# Mutating a minibinder against a DeoR family regulator

The target is a DeoR family transcriptional regulator from Aquificota, or possibly one domain of it. The binder is a 94-residue minibinder.

Target sequence: MGRKERILQLIEEGHTNVKSLAQKLGVSLMTVYRDIKELELEGRVVRKHGEVRLKEEQDDGHCSFCGKSVENRLEMVYRVGGRRIRACCAHCGLLLYRELEGKDILACMTKDFITGKLINCFTAWYVVGSSAEVCCSPSALAFERIEDARRFAKGFGGRVLNFEGAVKAVEEIMKRGTPVQLKL

Starting binder: GGKYAKRFKGNPKAARYLDKLMGMSDKEAEKFIDELGKYKKSYDKNYSPSRKRARPRYTAEERKDAMRVLRRARRTGSQNAIYYLMLMIRKALN

Folding the sequences together gives this model.
């Protein structure tokens, strides 16, 4: 991860002044000022009230893949090069990954379906193809704990998959057009 | 312009390509899909990023799969088929 991407990550974590950034990076204040100027010229940060903030993209409240209105309860959000790429649910978020996998993804966060807790997309467990019709089809629901995913799939069907498996499964179902029995 | 540009506001360029593709003849669509195949790294796990120039075109099998999905989308209006075509186009334009 390059120094500019590290700066963006530190800003997201709350380190929003030049002194704090320089301390965390182990570099001079002048080095950080130069990097911030470059990031600002690239449209990736802004300076407000003596702080450095990530440049907020226009959030029109719609999914970057399907165009549905985004409900915070189900959303999946990527951070790529200082931009937020927002999906209404894991179904569309997993499809967006197929566009993003060659890019520098800084973070992906989604919500646990049971608790609503913000969780890491890449370590979450997914139930793909259950009978739940909560957003897009085929459904993809994220869980922090595999035990919760397994309980859900027992009751409502679908396959319990890690991130990479879920990406492939959603794409395969869409390609074939028929949800096949997804038991293991 | 049309139907899919209103639906897929997150990527209006790709949606315009989808509108075109849905209206093409099968022969035109095969050529259009072949041109999209220049950027097929998302279809091939074994794709080598070390290639500097032209990327491989779709295989005959991949083109047949894309045409099968296109015909299903035209025949049935299947949302799954339409989303798969959108994914294919978006990856190519990425």
């Amino acid at each position: 991860m390059g120094r500019k991407e590290r700066i963006l990550q530190l800003i997201e974590e709350g380190h929003t002044n030049v002194k704090s950034l320089a301390q965390k990076l182990g570099v001079s204040l002048m080095t950080v000022y130069r990097d911030i100027k470059e990031l600002e010229l690239e449209g990736r940060v802004v300076r407000k009230h003596g702080e450095v903030r990530l440049k907020e993209e226009q959030d029109d409240g719609h999914c970057s893949f399907c165009g549905k209105s985004v409900e915070n309860r189900l959303e999946m959000v990527y951070r790529v090069g200082g931009r937020r790429i927002r999906a209404c649910c894991a179904h569309c978020g997993l499809l967006l990954y197929r566009e993003l996998e060659g890019k520098d993804i800084l973070a992906c966060m989604t919500k646990d379906f049971i608790t609503g807790k913000l969780i890491n997309c890449f370590t979450a467990w997914y139930v793909v193809g259950s009978s739940a019709e909560v957003c897009c089809s085929p459904s993809a629901l994220a869980f922090e704990r595999i035990e919760d995913a397994r309980r859900f799939a027992k009751g409502f069907g679908g396959r319990v998959l890690n991130f990479e498996g879920a990406v492939k499964a959603v794409e395969e179902i869409m390609k074939r057009g028929t949800p096949v029995q997804l038991k293991l | 312009g049309g139907k899919y540009a209103k639906r897929f506001k997150g990527n209006p360029k790709a949606a315009r390509y989808l509108d075109k593709l849905m209206g093409m003849s099968d022969k035109e669509a095969e050529k259009f899909i072949d041109e999209l195949g220049k950027y097929k790294k998302s279809y091939d796990k074994n794709y080598s990023p070390s290639r500097k120039r032209a990327r491989p075109r779709y295989t005959a099998e991949e083109r047949k799969d894309a045409m099968r999905v296109l015909r299903r989308a035209r025949r049935t209006g299947s949302q799954n088929a339409i989303y798969y075509l959108m994914l294919m186009i978006r990856k190519a334009l990425n």

The site on the target spans a loop from D60 to K68, a helical stretch from H91 to E99, a loop around C136, and the end of a helix with its following loop, E171 to T178. All structures here are computed rather than measured, as is every verdict on whether a mutation strengthens, weakens or maintains binding.

Each design mutates the baseline, the best binder so far. Residues belong to the binder unless labelled as the target's.

## Design 1

N80 rests against target M174, and L87 against target F65, L95, R98 and E171. What does N80D/L87F do?

Result: The pair is predicted to boost binding and becomes the baseline. D80 keeps the old contact and adds hydrogen bonds to target T178, while F87 meets the same neighbours as leucine. Either the new bonds or fuller packing by the ring could be responsible.

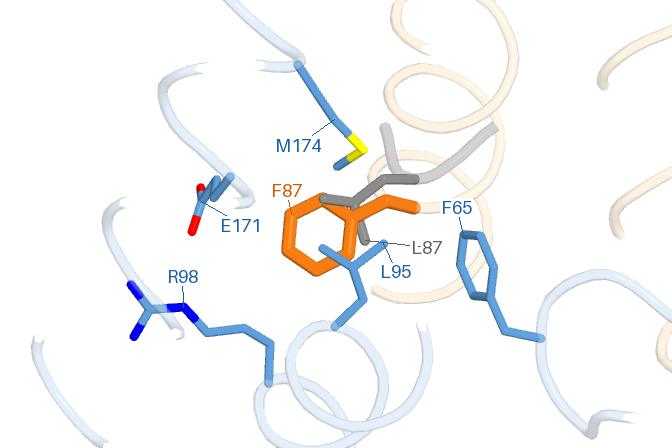
L87F beside target F65, L95 and R98, with the old side chain gray, the new one orange and target residues blue. The close-ups each come from a single predicted structure, whose polar contacts are dashed; some don't hold up in repeat predictions, and the text doesn't count them.

## Design 2

F8 lies against target C66, M86 grazes target F65, and Q79 has no lasting partner. How does F8E/Q79Y/M86N fare?

Result: Predicted affinity falls sharply, and no reliable bound arrangement emerges. Making two hydrophobic residues polar may undermine the interface or the binder's fold, but the mutations' effects cannot be separated.

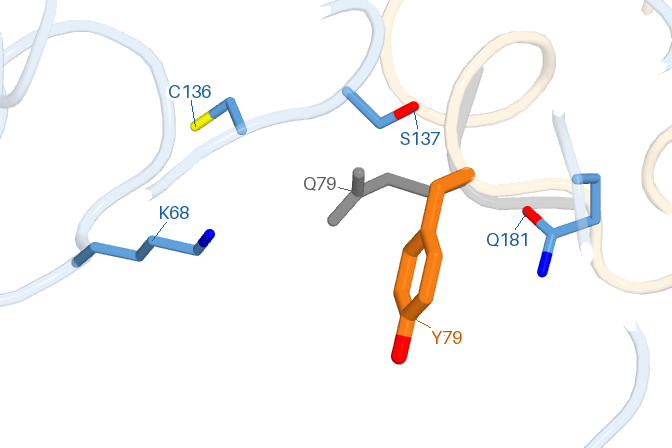
Q79Y near target K68, C136 and S137.

## Design 3

D80 hydrogen-bonds to target T178, and F87 sits among target F65, L95, R98 and E171. What follows from D80S/F87R?

Result: Predicted binding is much weaker, with the binder's placement uncertain. Arginine brings charge to a partly hydrophobic patch beside target R98, a likely mismatch, and serine may be too short to keep aspartate's bonds.

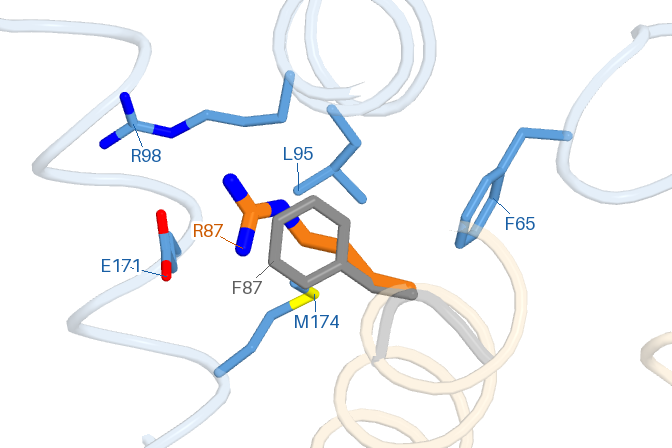
F87R laid onto the baseline pose, with target F65, L95 and R98.

## Design 4

R68 hydrogen-bonds to the backbone of target K175. R90 bonds to the backbone of target S64, leans on target F65 and forms a salt bridge with target E99. What happens with R68Q/R90L?

Result: These mutations are predicted to diminish binding greatly, leaving no dependable model of the complex. Leucine can make none of R90's polar side-chain interactions, a plausible cause, although R68Q may contribute.

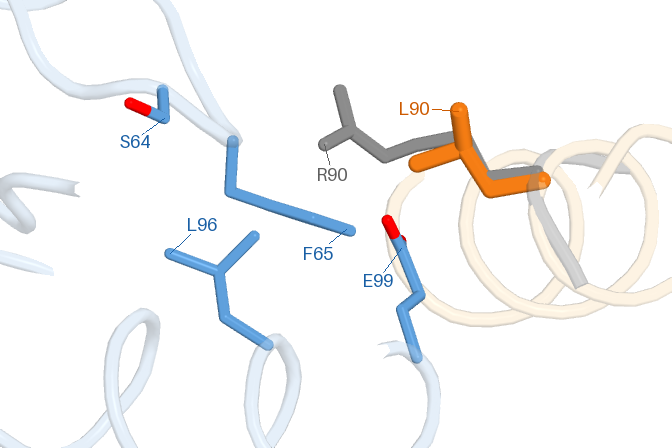
R90L laid onto the baseline pose, with target S64, F65 and E99.

## Design 5

N46 has no steady contact, Y83 touches target F65, C66, H91 and C136, and F87 covers the patch around target L95. What is the effect of N46I/Y83L/F87V?

Result: Predicted affinity falls steeply, and the binder cannot be placed with confidence. Exchanging both rings for smaller side chains probably leaves the surface around target F65 poorly filled.

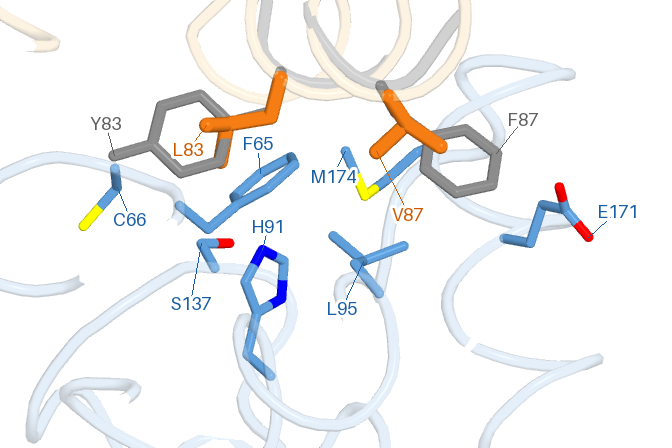
Y83L/F87V with target F65, C66, H91 and L95.

## Design 6

K9 has no regular partner, while K91 lies against target R98. Does K9R/K91R make a difference?

Result: Predicted affinity rises, and both mutations carry forward. R9 contacts and hydrogen-bonds to target H62, whereas R91 sits near the like charge of target R98. Arginine's longer reach at position 9 seems the likelier benefit, though it is not tested alone.

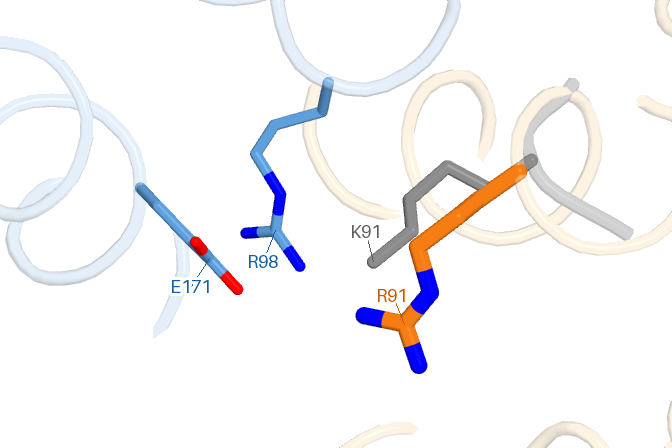
K91R beside target R98 and E171.

## Design 7

R7 brushes target C66 and G67, F8 touches target C66, and R90 engages target S64, F65 and E99. What comes of R7N/F8Y/R90I?

Result: Predicted binding is far weaker, and no trustworthy pose is found. Like leucine earlier, isoleucine cannot pair with target E99, which may explain part of the loss.

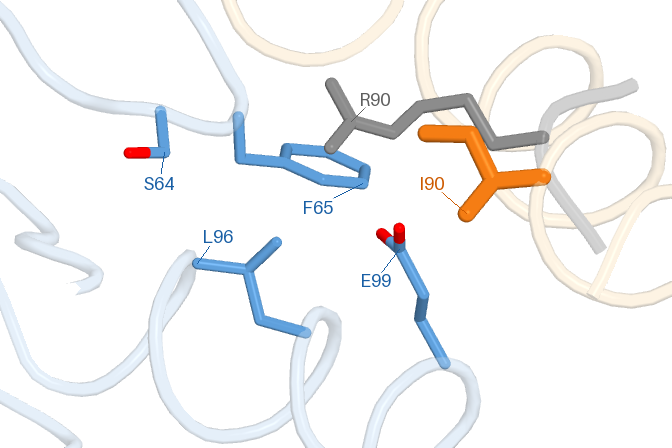
R90I with target S64, F65 and E99.

## Design 8

R9 hydrogen-bonds to target H62, and R90 links the backbone of target S64 to target E99. How does R9I/R90K compare?

Result: Predicted affinity falls. K90 keeps the salt bridge and the packing against target F65 but loses the backbone bond, and I9 only skims the target loop. New bonds from N11 and Q79 to the target backbone apparently do not compensate for the missing arginines.

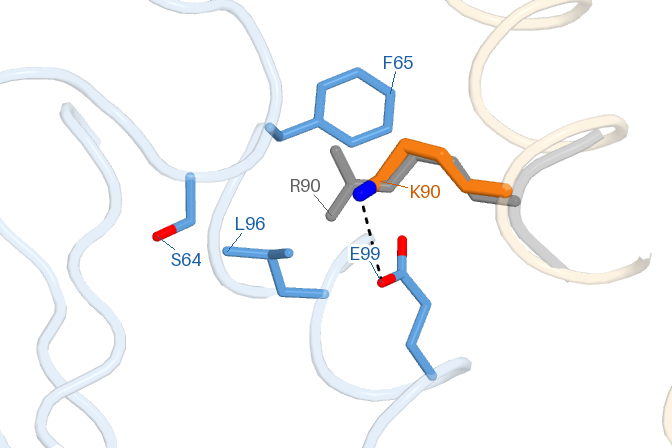
R90K with target S64, F65 and E99.

## Design 9

Q79 lightly touches target C136 and S137, while F87 nestles against target F65 and L95. What does Q79M/F87N do?

Result: The combination is predicted to diminish binding severely, and its bound geometry is unresolved. Small, polar asparagine is probably a poor substitute for a ring on this hydrophobic patch.

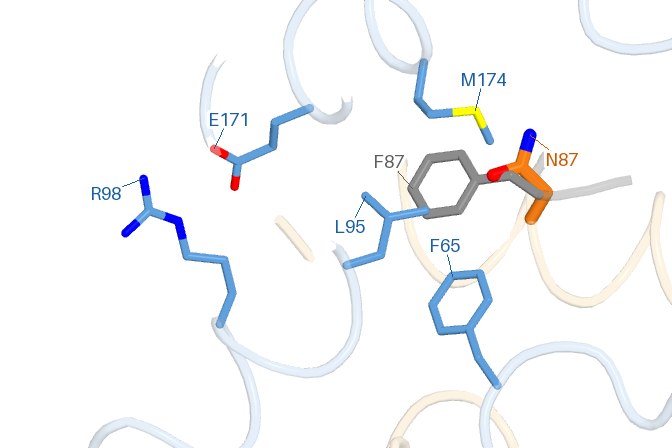
F87N among target F65, L95, R98 and E171.

## Design 10

In the current baseline, D80 touches target M174, F87 occupies the patch around target L95, and R91 is close to target R98. What happens with D80M/F87L/R91S?

Result: Predicted affinity falls a long way, with no credible pose to inspect. The starting binder accommodates L87, so leucine alone is an unlikely explanation. Losing the polar group at 80 or the long side chain at 91 may compound its effect.

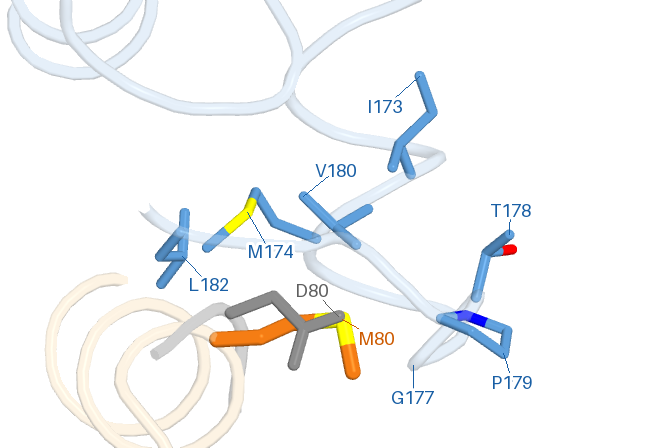
D80M near target M174, G177 and T178.

## Design 11

F8 contacts target C66, D80 contacts target M174, and N94 bonds to the backbone of target E99. How does F8V/D80E/N94Y fare?

Result: Predicted binding is much weaker. V8 merely grazes target F65, E80 trades target M174 for target S137, and Y94 touches target E99 without the hydrogen bond. Length may matter as well as charge at position 80, but all three mutations give something up.

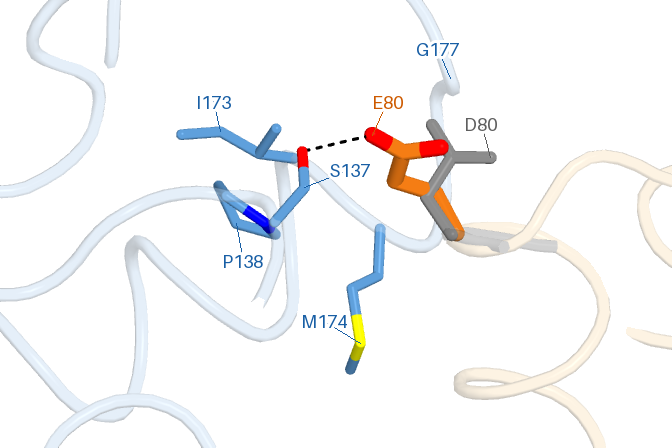
D80E near target S137, P138 and M174.

## Design 12

A5 has no stable contact, G10 brushes target S64, and Y83 meets target F65, C66, H91 and C136. What follows from A5E/G10A/Y83H?

Result: Predicted binding is stronger, making this the baseline. H83 hydrogen-bonds to target H91 while staying against target F65 and C136, A10 settles onto target S64, and E5 finds no partner. Histidine's compact polar ring and alanine's added methyl group may both improve the fit.

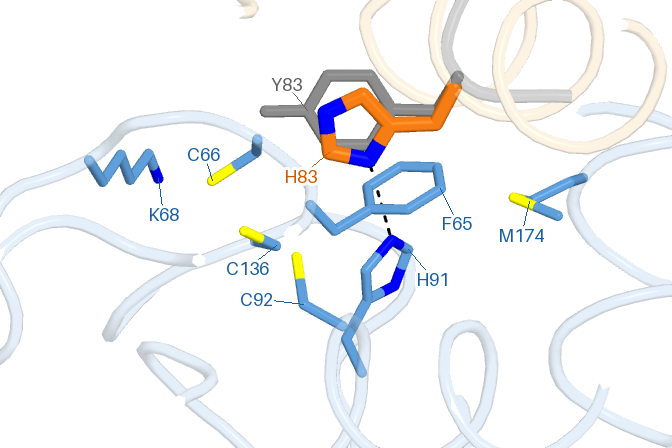
Y83H with target F65, H91 and C136.

## Design 13

F8 now touches target F65 and C66, and H83 bonds to target H91. What is the effect of F8Y/H83M?

Result: The pair is predicted to diminish binding. M83 touches target F65 and H91 but loses the hydrogen bond and its contact with target C136, while Y8 retains only target C66. This suggests that hydrophobic bulk does not fully replace histidine, though F8Y may share the blame.

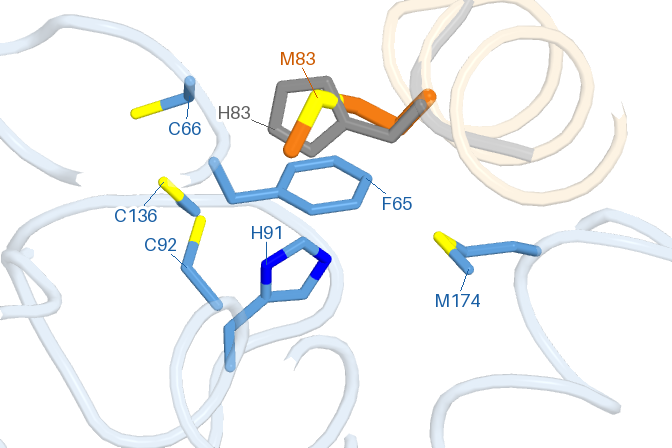
H83M with target F65, H91 and C136.

## Design 14

H83 sits among target F65, H91 and C136, and Y84 lies on target M174 and K175. What comes of H83F/Y84R?

Result: Predicted affinity falls sharply. The binder shifts, with F83 touching target C66 and R84 bonding to the backbone of target M174, R176 and G177. R9 also loses its packing against target H62 and G67. The new bonds seem to come at the expense of the wider fit.

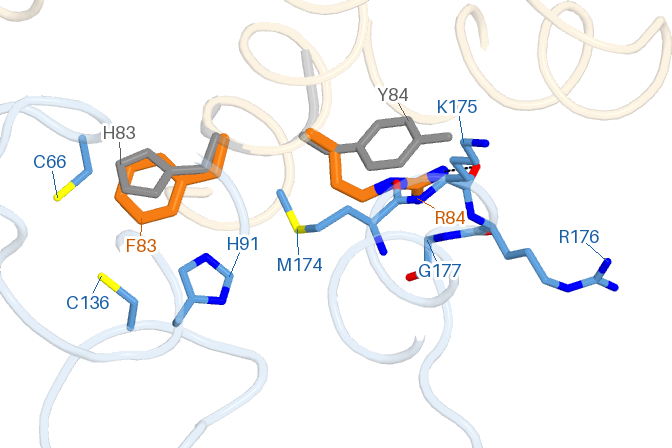
H83F/Y84R with the old binder laid onto the new pose, near target C66, H91, M174 and G177.

## Design 15

M22 makes no consistent target contact, D80 bonds to target T178, and H83 bonds to target H91. How does M22F/D80S/H83Y compare?

Result: Predicted binding is far weaker, and the complex cannot be modelled reliably. Earlier baselines tolerate Y83, so suspicion also falls on D80S, shared with design 3, and on M22F, which might disturb the fold.

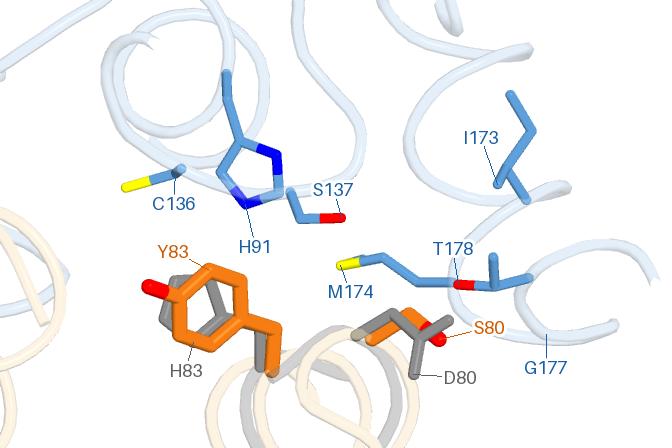
D80S/H83Y laid onto the baseline pose, with target H91, M174 and T178.

## Design 16

R7 skims target C66 and G67, R72 bonds to the backbone of target M174 and K175, and R90 engages target S64, F65 and E99. What does R7K/R72K/R90M do?

Result: The set is predicted to diminish binding greatly. M90 retains only packing against target F65, K72 switches to the backbone of target R176 and G177, and K7 stays peripheral. D80 also loses its bonds to target T178. The missing polar interactions at 90 are a likely contributor.

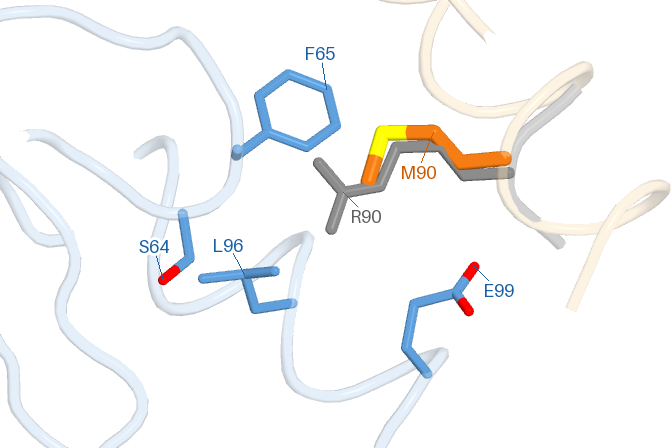
R90M with target S64, F65 and E99.

## Design 17

Y84 rests on target M174 and K175, while R90 bonds to the backbone of target S64 and F65 and pairs with target E99. What happens with Y84F/R90N?

Result: Predicted affinity falls steeply. F84 keeps tyrosine's contacts, but N90 reaches only target E99, with a hydrogen bond in place of the salt bridge. The shorter, neutral side chain at 90 is therefore the more probable cause.

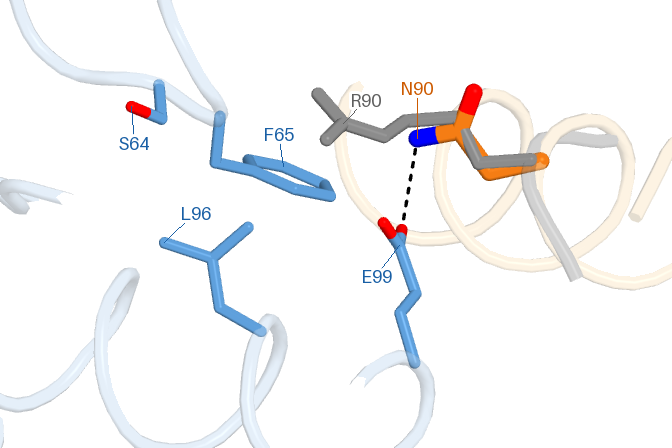
R90N with target S64, F65 and E99.

## Design 18

Y43, in a loop, has no steady target partner. Q79 touches target C136 and bonds to the backbone of target S137. How does Y43P/Q79H fare?

Result: Predicted binding is essentially unchanged, so the baseline stays. H79 preserves glutamine's interactions and adds packing against target S137, while P43 remains unengaged. Histidine appears to do much the same job as glutamine here.

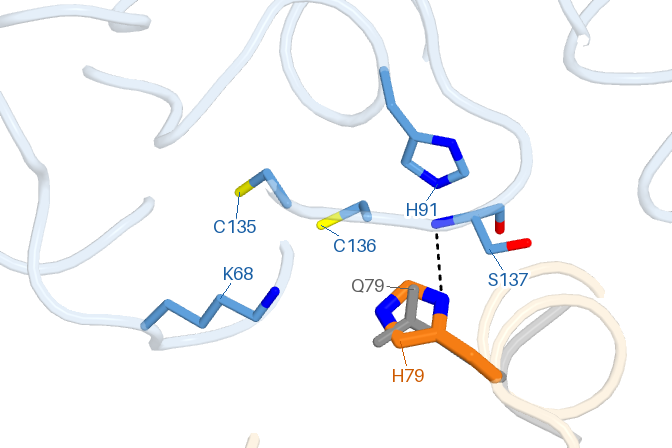
Q79H near target C135, C136 and S137.

## The resulting binder

Design 12 is the best overall, with far stronger predicted binding than the start and a confidently modelled interface. It carries A5E/K9R/G10A/N80D/Y83H/L87F/K91R.

Final binder: GGKYEKRFRANPKAARYLDKLMGMSDKEAEKFIDELGKYKKSYDKNYSPSRKRARPRYTAEERKDAMRVLRRARRTGSQDAIHYLMFMIRRALN

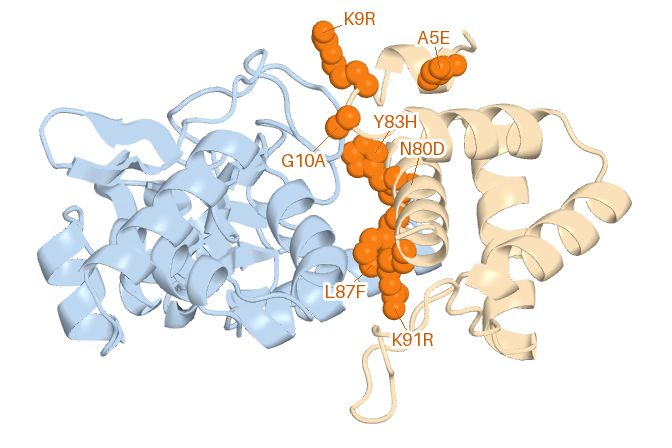
The final complex, with the target pale blue, the binder pale orange and side chains that differ from the start as orange spheres.

## What this target wants

Because every design combines mutations, preferences at single positions are inferences. The predictions favor an interface built on one binder helix. It places phenylalanine at 87 against target F65 and L95, and histidine at 83 where it can both pack and hydrogen-bond to target H91. Arginine at 90 spans from the backbone of target S64 and F65 to the charge of target E99. Aspartate at 80 reaches target T178, and an aromatic ring at 84 covers target M174 and K175.

Around that helix, the predictions favor F8, R9 and A10 along the target loop from D60 to G67, with D65, V69 and R72 meeting target K175. Position 79 appears to accept glutamine or histidine.

The predictions argue against replacing R90, even with lysine, and against small, polar or charged side chains at 87. Designs with serine, methionine or glutamate at 80, methionine or phenylalanine at 83, or a substitute for F8 also have weaker predicted binding.